A tyrosine in a glycine-rich loop lies where both chains of an antibody Fv meet its target, a DUF4157 domain-containing protein from Micrococcaceae. All structures and changes in binding described here are computed predictions, with nothing measured in the lab.

Target: MSGMWKTRAALNWVNLSTLLGLAVARAARCPVDRGPHGLWLARDYPWAFPAGGAFTVGSVILARPGLSVESDPRLLAHEARHAAQYAACLGLPFLLFYGLCAAYSVWRTGSPALANPFERDAGLEAGGYIGPQDQDRF

Starting design: VH: QVQLQQSGPRLVRPSQTLSLTCAISGDSEGTRSYLINWIRQSPSRGLEWLGYTYYKSSGGNDYAVSVKSRITVNPDTSRNQFTLQLNSVTPEDTALYYCARSTYYWNFFYWGQGTLVTVSS VL: QSALTQPASVSGSPGQSITISCTGTSSDFGFLFLLSWYQQHPDKAPKVLLYYPKVRSSGVSSRFSGSKSGNTASLTISGLQAEDQADYHCSSYGSGFKPVFGGGTKLTVL

The two are predicted to dock like this:
């Protein structure tokens, strides 16, 4: 896994998803720093969409005010897995696939995450979607 | 098992500062970025969220607009404790005060036992 | 921050089904998948029943179910039992990253 980050980072530059993530961060006026393994960390994301503490676009992780993703290795790994999913889905087509899976999950469970294979692959508890006591149920 | 234990005085005079402490034990999750929240409950207003701070993070605080001018939530990470301070209290601040732990998804899975604070002269 | 509206009280007989509503504005419910329900018995802290509109927390009976339509979420308790007599609170994600609670509903089992 850690040896594959150079390929993932390169793919997300070539497929333009990292450029989109940096553009979102600039439009939202987020300070951006380099993270581990070719990730970019955008802080103080101010907008309501998307819900939650952090989200990923390409190799860019955007976090809400006060959340330090690098201080929570399980959350960082969850968001880094989404970066790998962008690369595997050739960039922006990931958004379409994720959206279809989120819609299926809402239909099945009421949550865009709980039956979404991309969120399950990234880890539901690691992303904060469920409590630790509920990990075994999903 | 994570437990939140509250302490603090139960009677406070008007215009003084209410100060409550929430101690966290049994945390095997170490480095997760949790929110420590303060929530109060009164018969007239029900549950009312007051504010949060981060556990073991350099993150900021956020507070409910209704109390923002009077409230501070402070971590004491050396003692694994979190303190609520509410200044210039009035009898309308009489309530049962809870601390609760959540993530950014506002799922309050862990609650303290509650501290009934009475503000009267 | 906008308050969520719940009925002040609901009653039912053992074995019946009852429904408790939680209504907000469209701005309060833009993120309704973050809605939670809490049960609170006298002299105890609230306990999570459902998080998200319809996901039961661990150990919660299947008699408790949730749904959402438009700006209204509903908690349904089927097969009402005496131990279900408690206060019920909804909460959601408000604007500016601030949680909001409903006014609470007292359930009386007749």

Binder residues are marked heavy or light, and unmarked residues belong to the target. Numbering runs sequentially along each chain. Each round modifies the parent, the best design so far.

## Round 1

Heavy Tyr105Phe removes the hydroxyl from a ring lying against Gly52, Gly128 and Tyr129, while light Lys54Arg changes a residue touching Thr109. The predicted verdict: stabilizing for binding.

The phenylalanine also reaches Ala51, and the arginine hydrogen-bonds to the backbone of Val106 and Trp107. Arginine suits the exposed carbonyls at a helix end, but either replacement could explain the gain. Both carry forward.

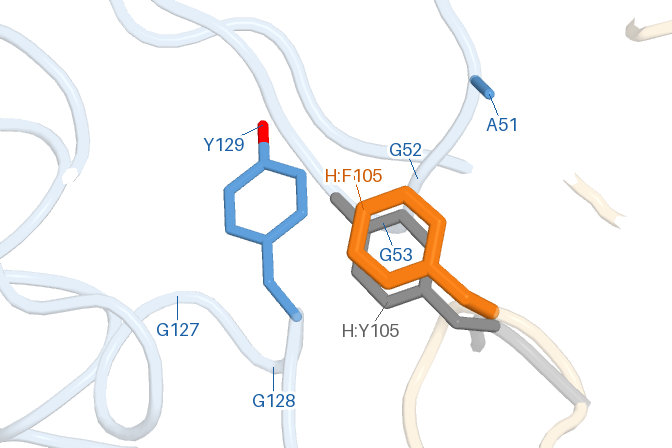
Heavy Tyr105Phe, with the old side chain gray, the new one orange, and target residues including Ala51, Gly52 and Tyr129 blue. Dashes in these pictures mark polar contacts in a single prediction; some don't hold up in repeat predictions, and the text doesn't count them.

## Round 2

Heavy Thr31Ser trims a residue that grazes Ser71, Asp72 and Pro73, and heavy Phe105His changes the ring beside Ala51 and Tyr129. This yields a binder predicted to grip less firmly than the parent.

Histidine bonds to the Gly127 backbone but loses Ala51. Since the threonine contributes little contact, the likelier cause is a polar ring on a surface better suited to a nonpolar one.

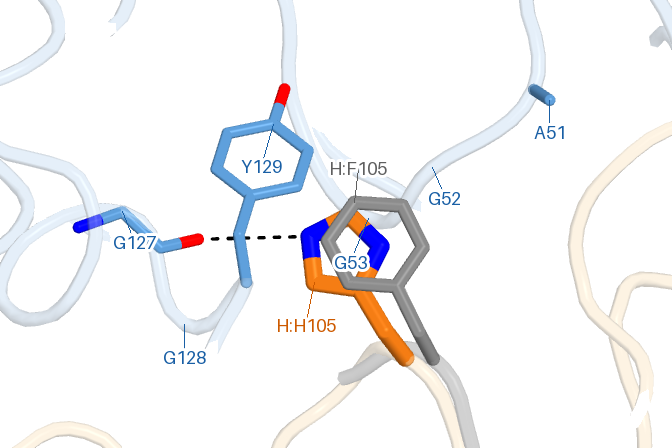
Heavy Phe105His near Ala51, Gly127 and Tyr129.

## Round 3

Heavy Ser57Gln replaces a serine bonded to the Gly66 and Ser68 backbone, and light Ser58Arg replaces one whose backbone bonds to Asp134. So edited, the binder is expected to bind about as strongly, and the parent stays.

Glutamine keeps only Ser68. Arginine forms a salt bridge with Asp136 but approaches the like-charged Arg137, so gains and losses may cancel.

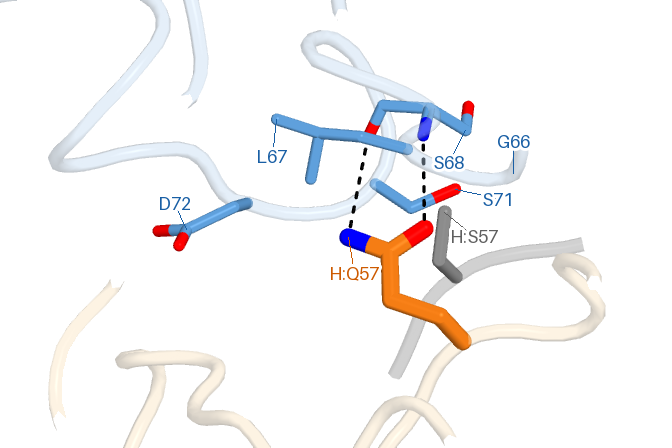
Heavy Ser57Gln beside Gly66, Leu67 and Ser68.

## Round 4

Heavy Tyr104Phe alters a ring that touches Gly53, Leu67 and Leu75 and hydrogen-bonds to Asp72. Heavy Phe109Tyr alters one resting on Gly131 and Gln133. The change is computed to stabilize binding, and both replacements join the parent.

Heavy Phe104 trades Asp72 and Leu75 for Gly52 and Arg64, while heavy Tyr109 adds Ile130 and a bond to the Gly131 backbone. Better seating of either ring may be responsible.

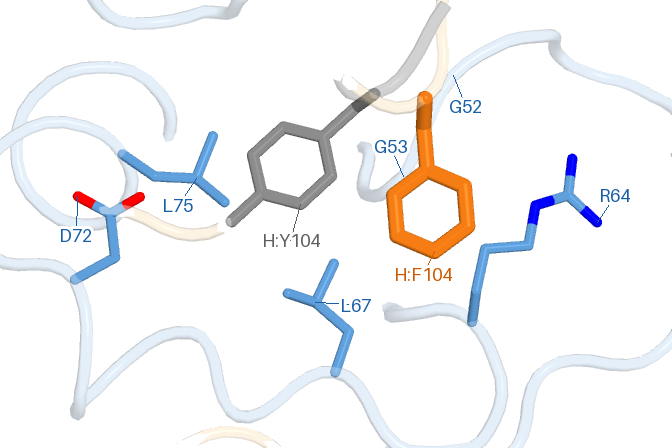
Heavy Tyr104Phe among Gly52, Arg64, Leu67 and Asp72.

## Round 5

Heavy Ser33Lys replaces a serine that bonds to Asp72 through both backbone and side chain. Heavy Arg101Leu changes a residue that only brushes Pro132. The modelled grip is far weaker than the parent's.

Lysine scarcely reaches Asp72, leucine makes no lasting contact, and neighbouring heavy Arg32 loses its Asp72 salt bridge. Despite its complementary charge, lysine is probably too long here, though the leucine could also disturb its own loop.

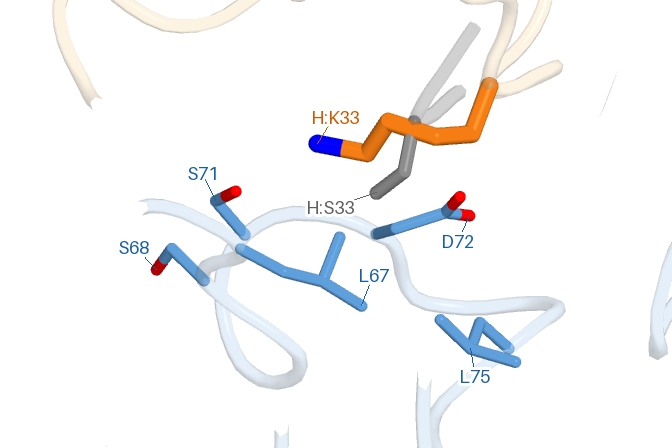
Heavy Ser33Lys near Ser71, Asp72 and Leu75.

## Round 6

Heavy Arg32Val removes an arginine that forms salt bridges with Asp72 and Glu125 and bonds to the backbone of Glu125 and Ala126. Heavy Tyr109Phe removes the hydroxyl bonded to Gly131. With these replacements, the binder is predicted to bind less strongly.

Valine merely touches Asp72, and phenylalanine keeps Ile130 and Gly131 without the hydrogen bond. Lost polar contacts at either position could account for the decline.

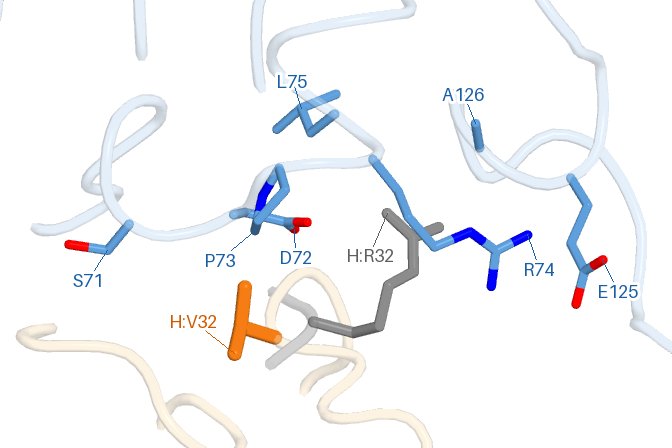
Heavy Arg32Val facing Asp72, Arg74 and Glu125.

## Round 7

Heavy Ser33Asp changes the serine bonded to Asp72. Light Tyr52Arg replaces a ring that rests on Ser111 and Leu114 and bonds to the Tyr129 backbone. The predicted verdict: strongly destabilizing for binding.

The new aspartate loses the Asp72 bonds, plausibly through charge repulsion. Arginine bonds to the Gly128 and Tyr129 backbone but leaves Ser111 and Leu114, so both replacements may hurt.

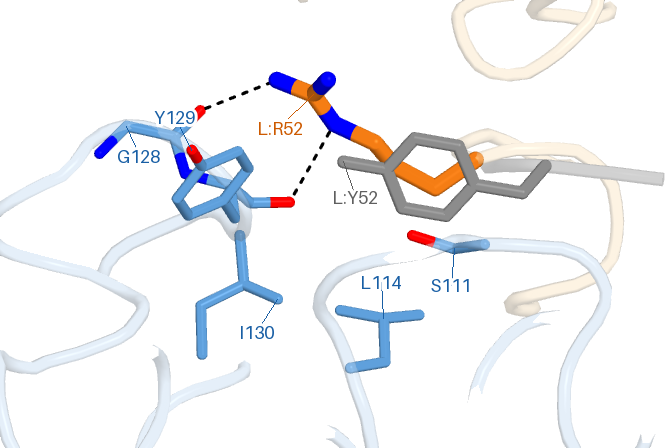
Light Tyr52Arg beside Ser111, Leu114 and Tyr129.

## Round 8

Heavy Arg32Ser shortens the residue spanning Asp72 and Glu125, and light Leu32Gly removes a side chain with no persistent target contact. The resulting binder is expected to hold the target less firmly.

Serine bonds to the Ser68 backbone and, through its own backbone, to Asp72. These bonds probably cannot replace the salt bridges, although glycine may also loosen its loop.

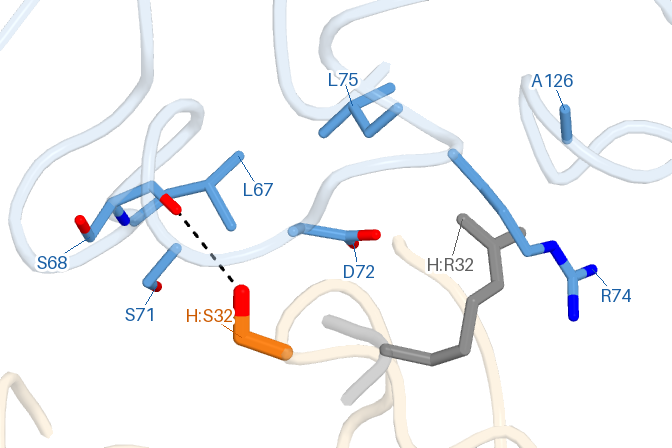
Heavy Arg32Ser near Ser68, Asp72 and Ala126.

## Round 9

Heavy Thr31Lys lengthens a residue at the fringe of Asp72 and Pro73. Heavy Phe104Tyr returns a hydroxyl to the ring touching Gly52, Gly53, Arg64 and Leu67. Edited this way, the binder is predicted to bind more weakly.

Lysine settles against Pro73, tyrosine loses Gly52 and Arg64, and heavy Ser33 loses its side-chain bond to Asp72. This fits a preference for heavy Phe104 without isolating it.

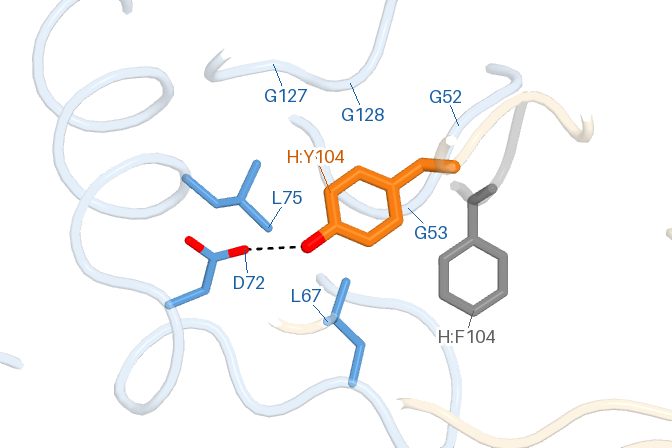
Heavy Phe104Tyr among Gly52, Gly53 and Leu67.

## Round 10

Heavy Glu29Tyr replaces an acid that touches Pro132 and lies near the like-charged Glu125. Heavy Tyr34Arg replaces a hydrogen-bond partner of Glu125. The computed effect on binding is destabilizing.

The new tyrosine only skims Arg74. The new arginine pairs with Asp72 and Glu125, but heavy Arg32 loses Asp72, suggesting that the two arginines compete for one acidic site.

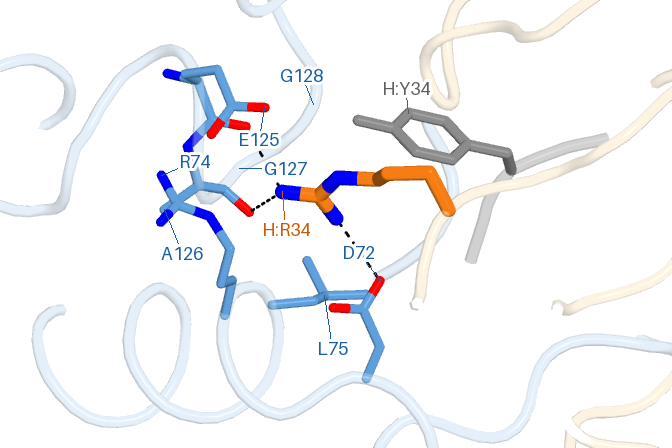
Heavy Tyr34Arg facing Asp72, Arg74 and Glu125.

## Round 11

Light Tyr52Val shrinks the residue contacting Ser111, Leu114 and Tyr129, while light Ser57Arg enlarges one that grazes Gln133, Asp134 and Arg137. The predicted grip is about as firm as before, and the parent is kept.

Valine retains Leu114, and arginine stays peripheral. Nonpolar contact with Leu114 may be enough here, though hydrogen bonds also rearrange elsewhere: heavy Tyr109 gains some and light Arg54 loses some.

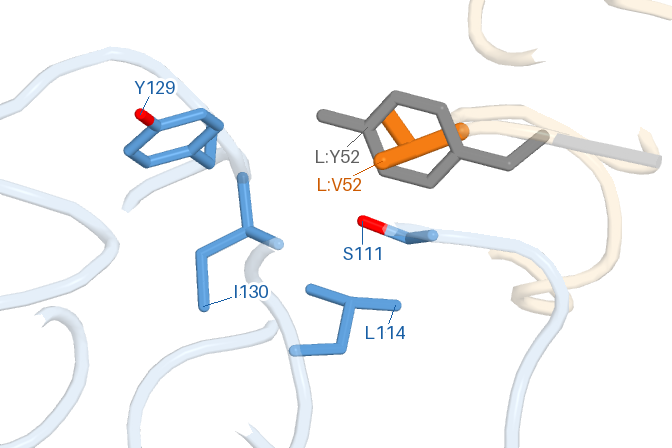
Light Tyr52Val beside Ser111, Leu114 and Tyr129.

## Round 12

Heavy Arg32Ser again removes the bridge between Asp72 and Glu125, now with heavy Tyr109Met replacing the ring on Ile130, Gly131 and Gln133. With this pair, binding is expected to weaken.

Serine bonds to Asp72 but misses Glu125, and methionine makes only glancing contact. Every removal of heavy Arg32 so far accompanies a decline, which suggests that its charge and reach matter.

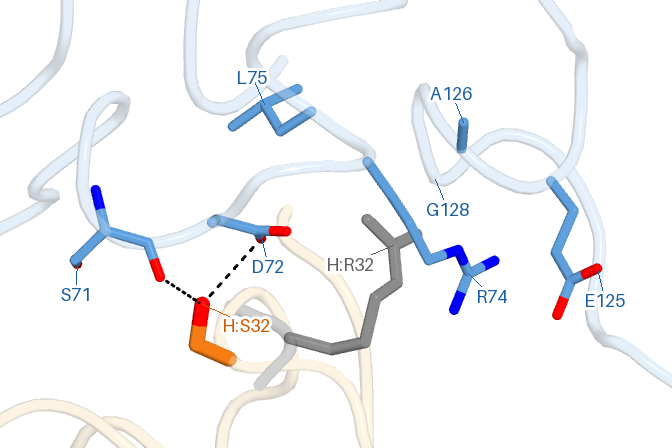
Heavy Arg32Ser near Asp72, Glu125 and Ala126.

## Round 13

Heavy Tyr110Leu replaces a hydrogen-bond partner of Gln133, and light Tyr52Lys replaces the ring on Ser111 and Leu114. The predicted verdict: strongly destabilizing for binding.

The binder shifts on the target, leucine has no steady contact, and heavy Arg32 loses Asp72. Lysine reaches Tyr129 but abandons Leu114, as arginine does in round 7. Given the tolerated valine, a long, charged side chain seems a poor fit here, though the leucine may share the blame.

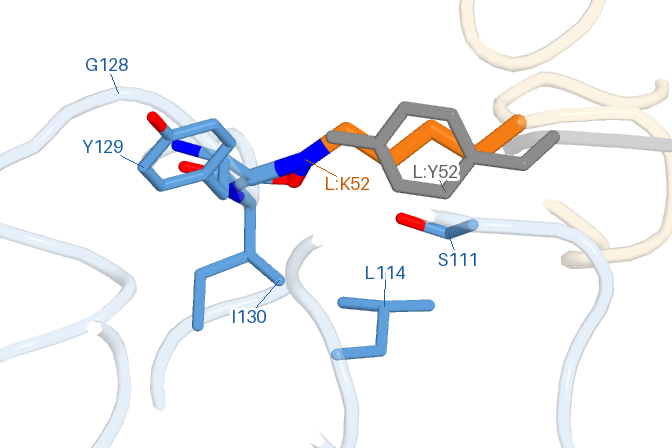
Light Tyr52Lys near Leu114, Gly128 and Tyr129.

## Round 14

Heavy Gly59Asp adds a side chain where the binder's backbone bonds to that of Gly66. Light Leu32Trp enlarges a residue with no lasting target contact. This yields a binder predicted to grip more firmly, and both replacements are kept.

Aspartate preserves the backbone bond, tryptophan likewise stays off the target, and heavy Tyr110 loses its bond to Gln133. The contacts do not explain the gain.

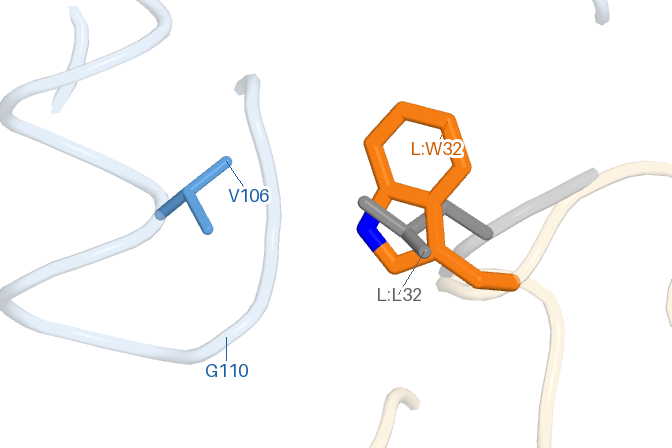
Light Leu32Trp with Val106 and Gly110.

## What the target asks of a binder

The best design combines rounds 1, 4 and 14. It is predicted to bind far better than the start, with a confidently modelled interface.

Final design: VH: QVQLQQSGPRLVRPSQTLSLTCAISGDSEGTRSYLINWIRQSPSRGLEWLGYTYYKSSDGNDYAVSVKSRITVNPDTSRNQFTLQLNSVTPEDTALYYCARSTFFWNFYYWGQGTLVTVSS VL: QSALTQPASVSGSPGQSITISCTGTSSDFGFWFLLSWYQQHPDKAPKVLLYYPRVRSSGVSSRFSGSKSGNTASLTISGLQAEDQADYHCSSYGSGFKPVFGGGTKLTVL

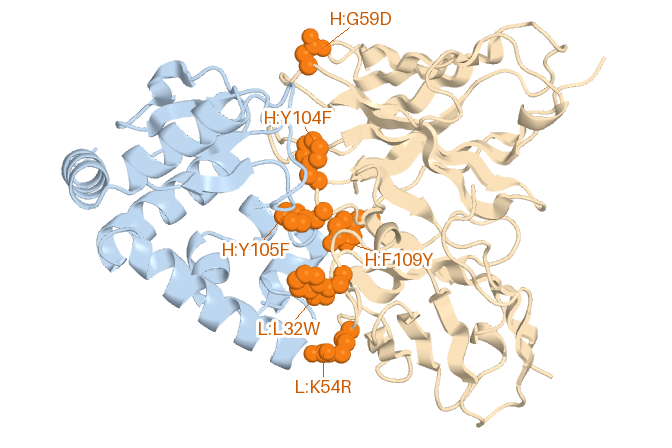
The final complex, with the target pale blue, the binder pale orange, and side chains that differ from the start as orange spheres.

Because replacements come in pairs, preferences at single positions are inferences. At Asp72 and Glu125, the predictions favor a long, positive heavy Arg32 beside a small, hydrogen-bonding heavy Ser33. Against the glycine-rich loops they favor nonpolar rings, heavy Phe104 and heavy Phe105, with heavy Tyr109 offering a hydroxyl to the Gly131 backbone.

On the other side, they favor an uncharged residue at light position 52 that touches Leu114, and light Arg54 reaching the backbone around Trp107. Light Phe31, light Tyr51 and heavy Tyr54 supply further aromatic contacts but remain untested. Heavy Asp59 and light Trp32 are favored as a pair, for unclear reasons.

The predictions argue against shortening heavy Arg32, placing a rival arginine at heavy position 34, or using histidine at heavy position 105. They weigh most heavily against designs with lysine or aspartate at heavy position 33, or a positive charge at light position 52.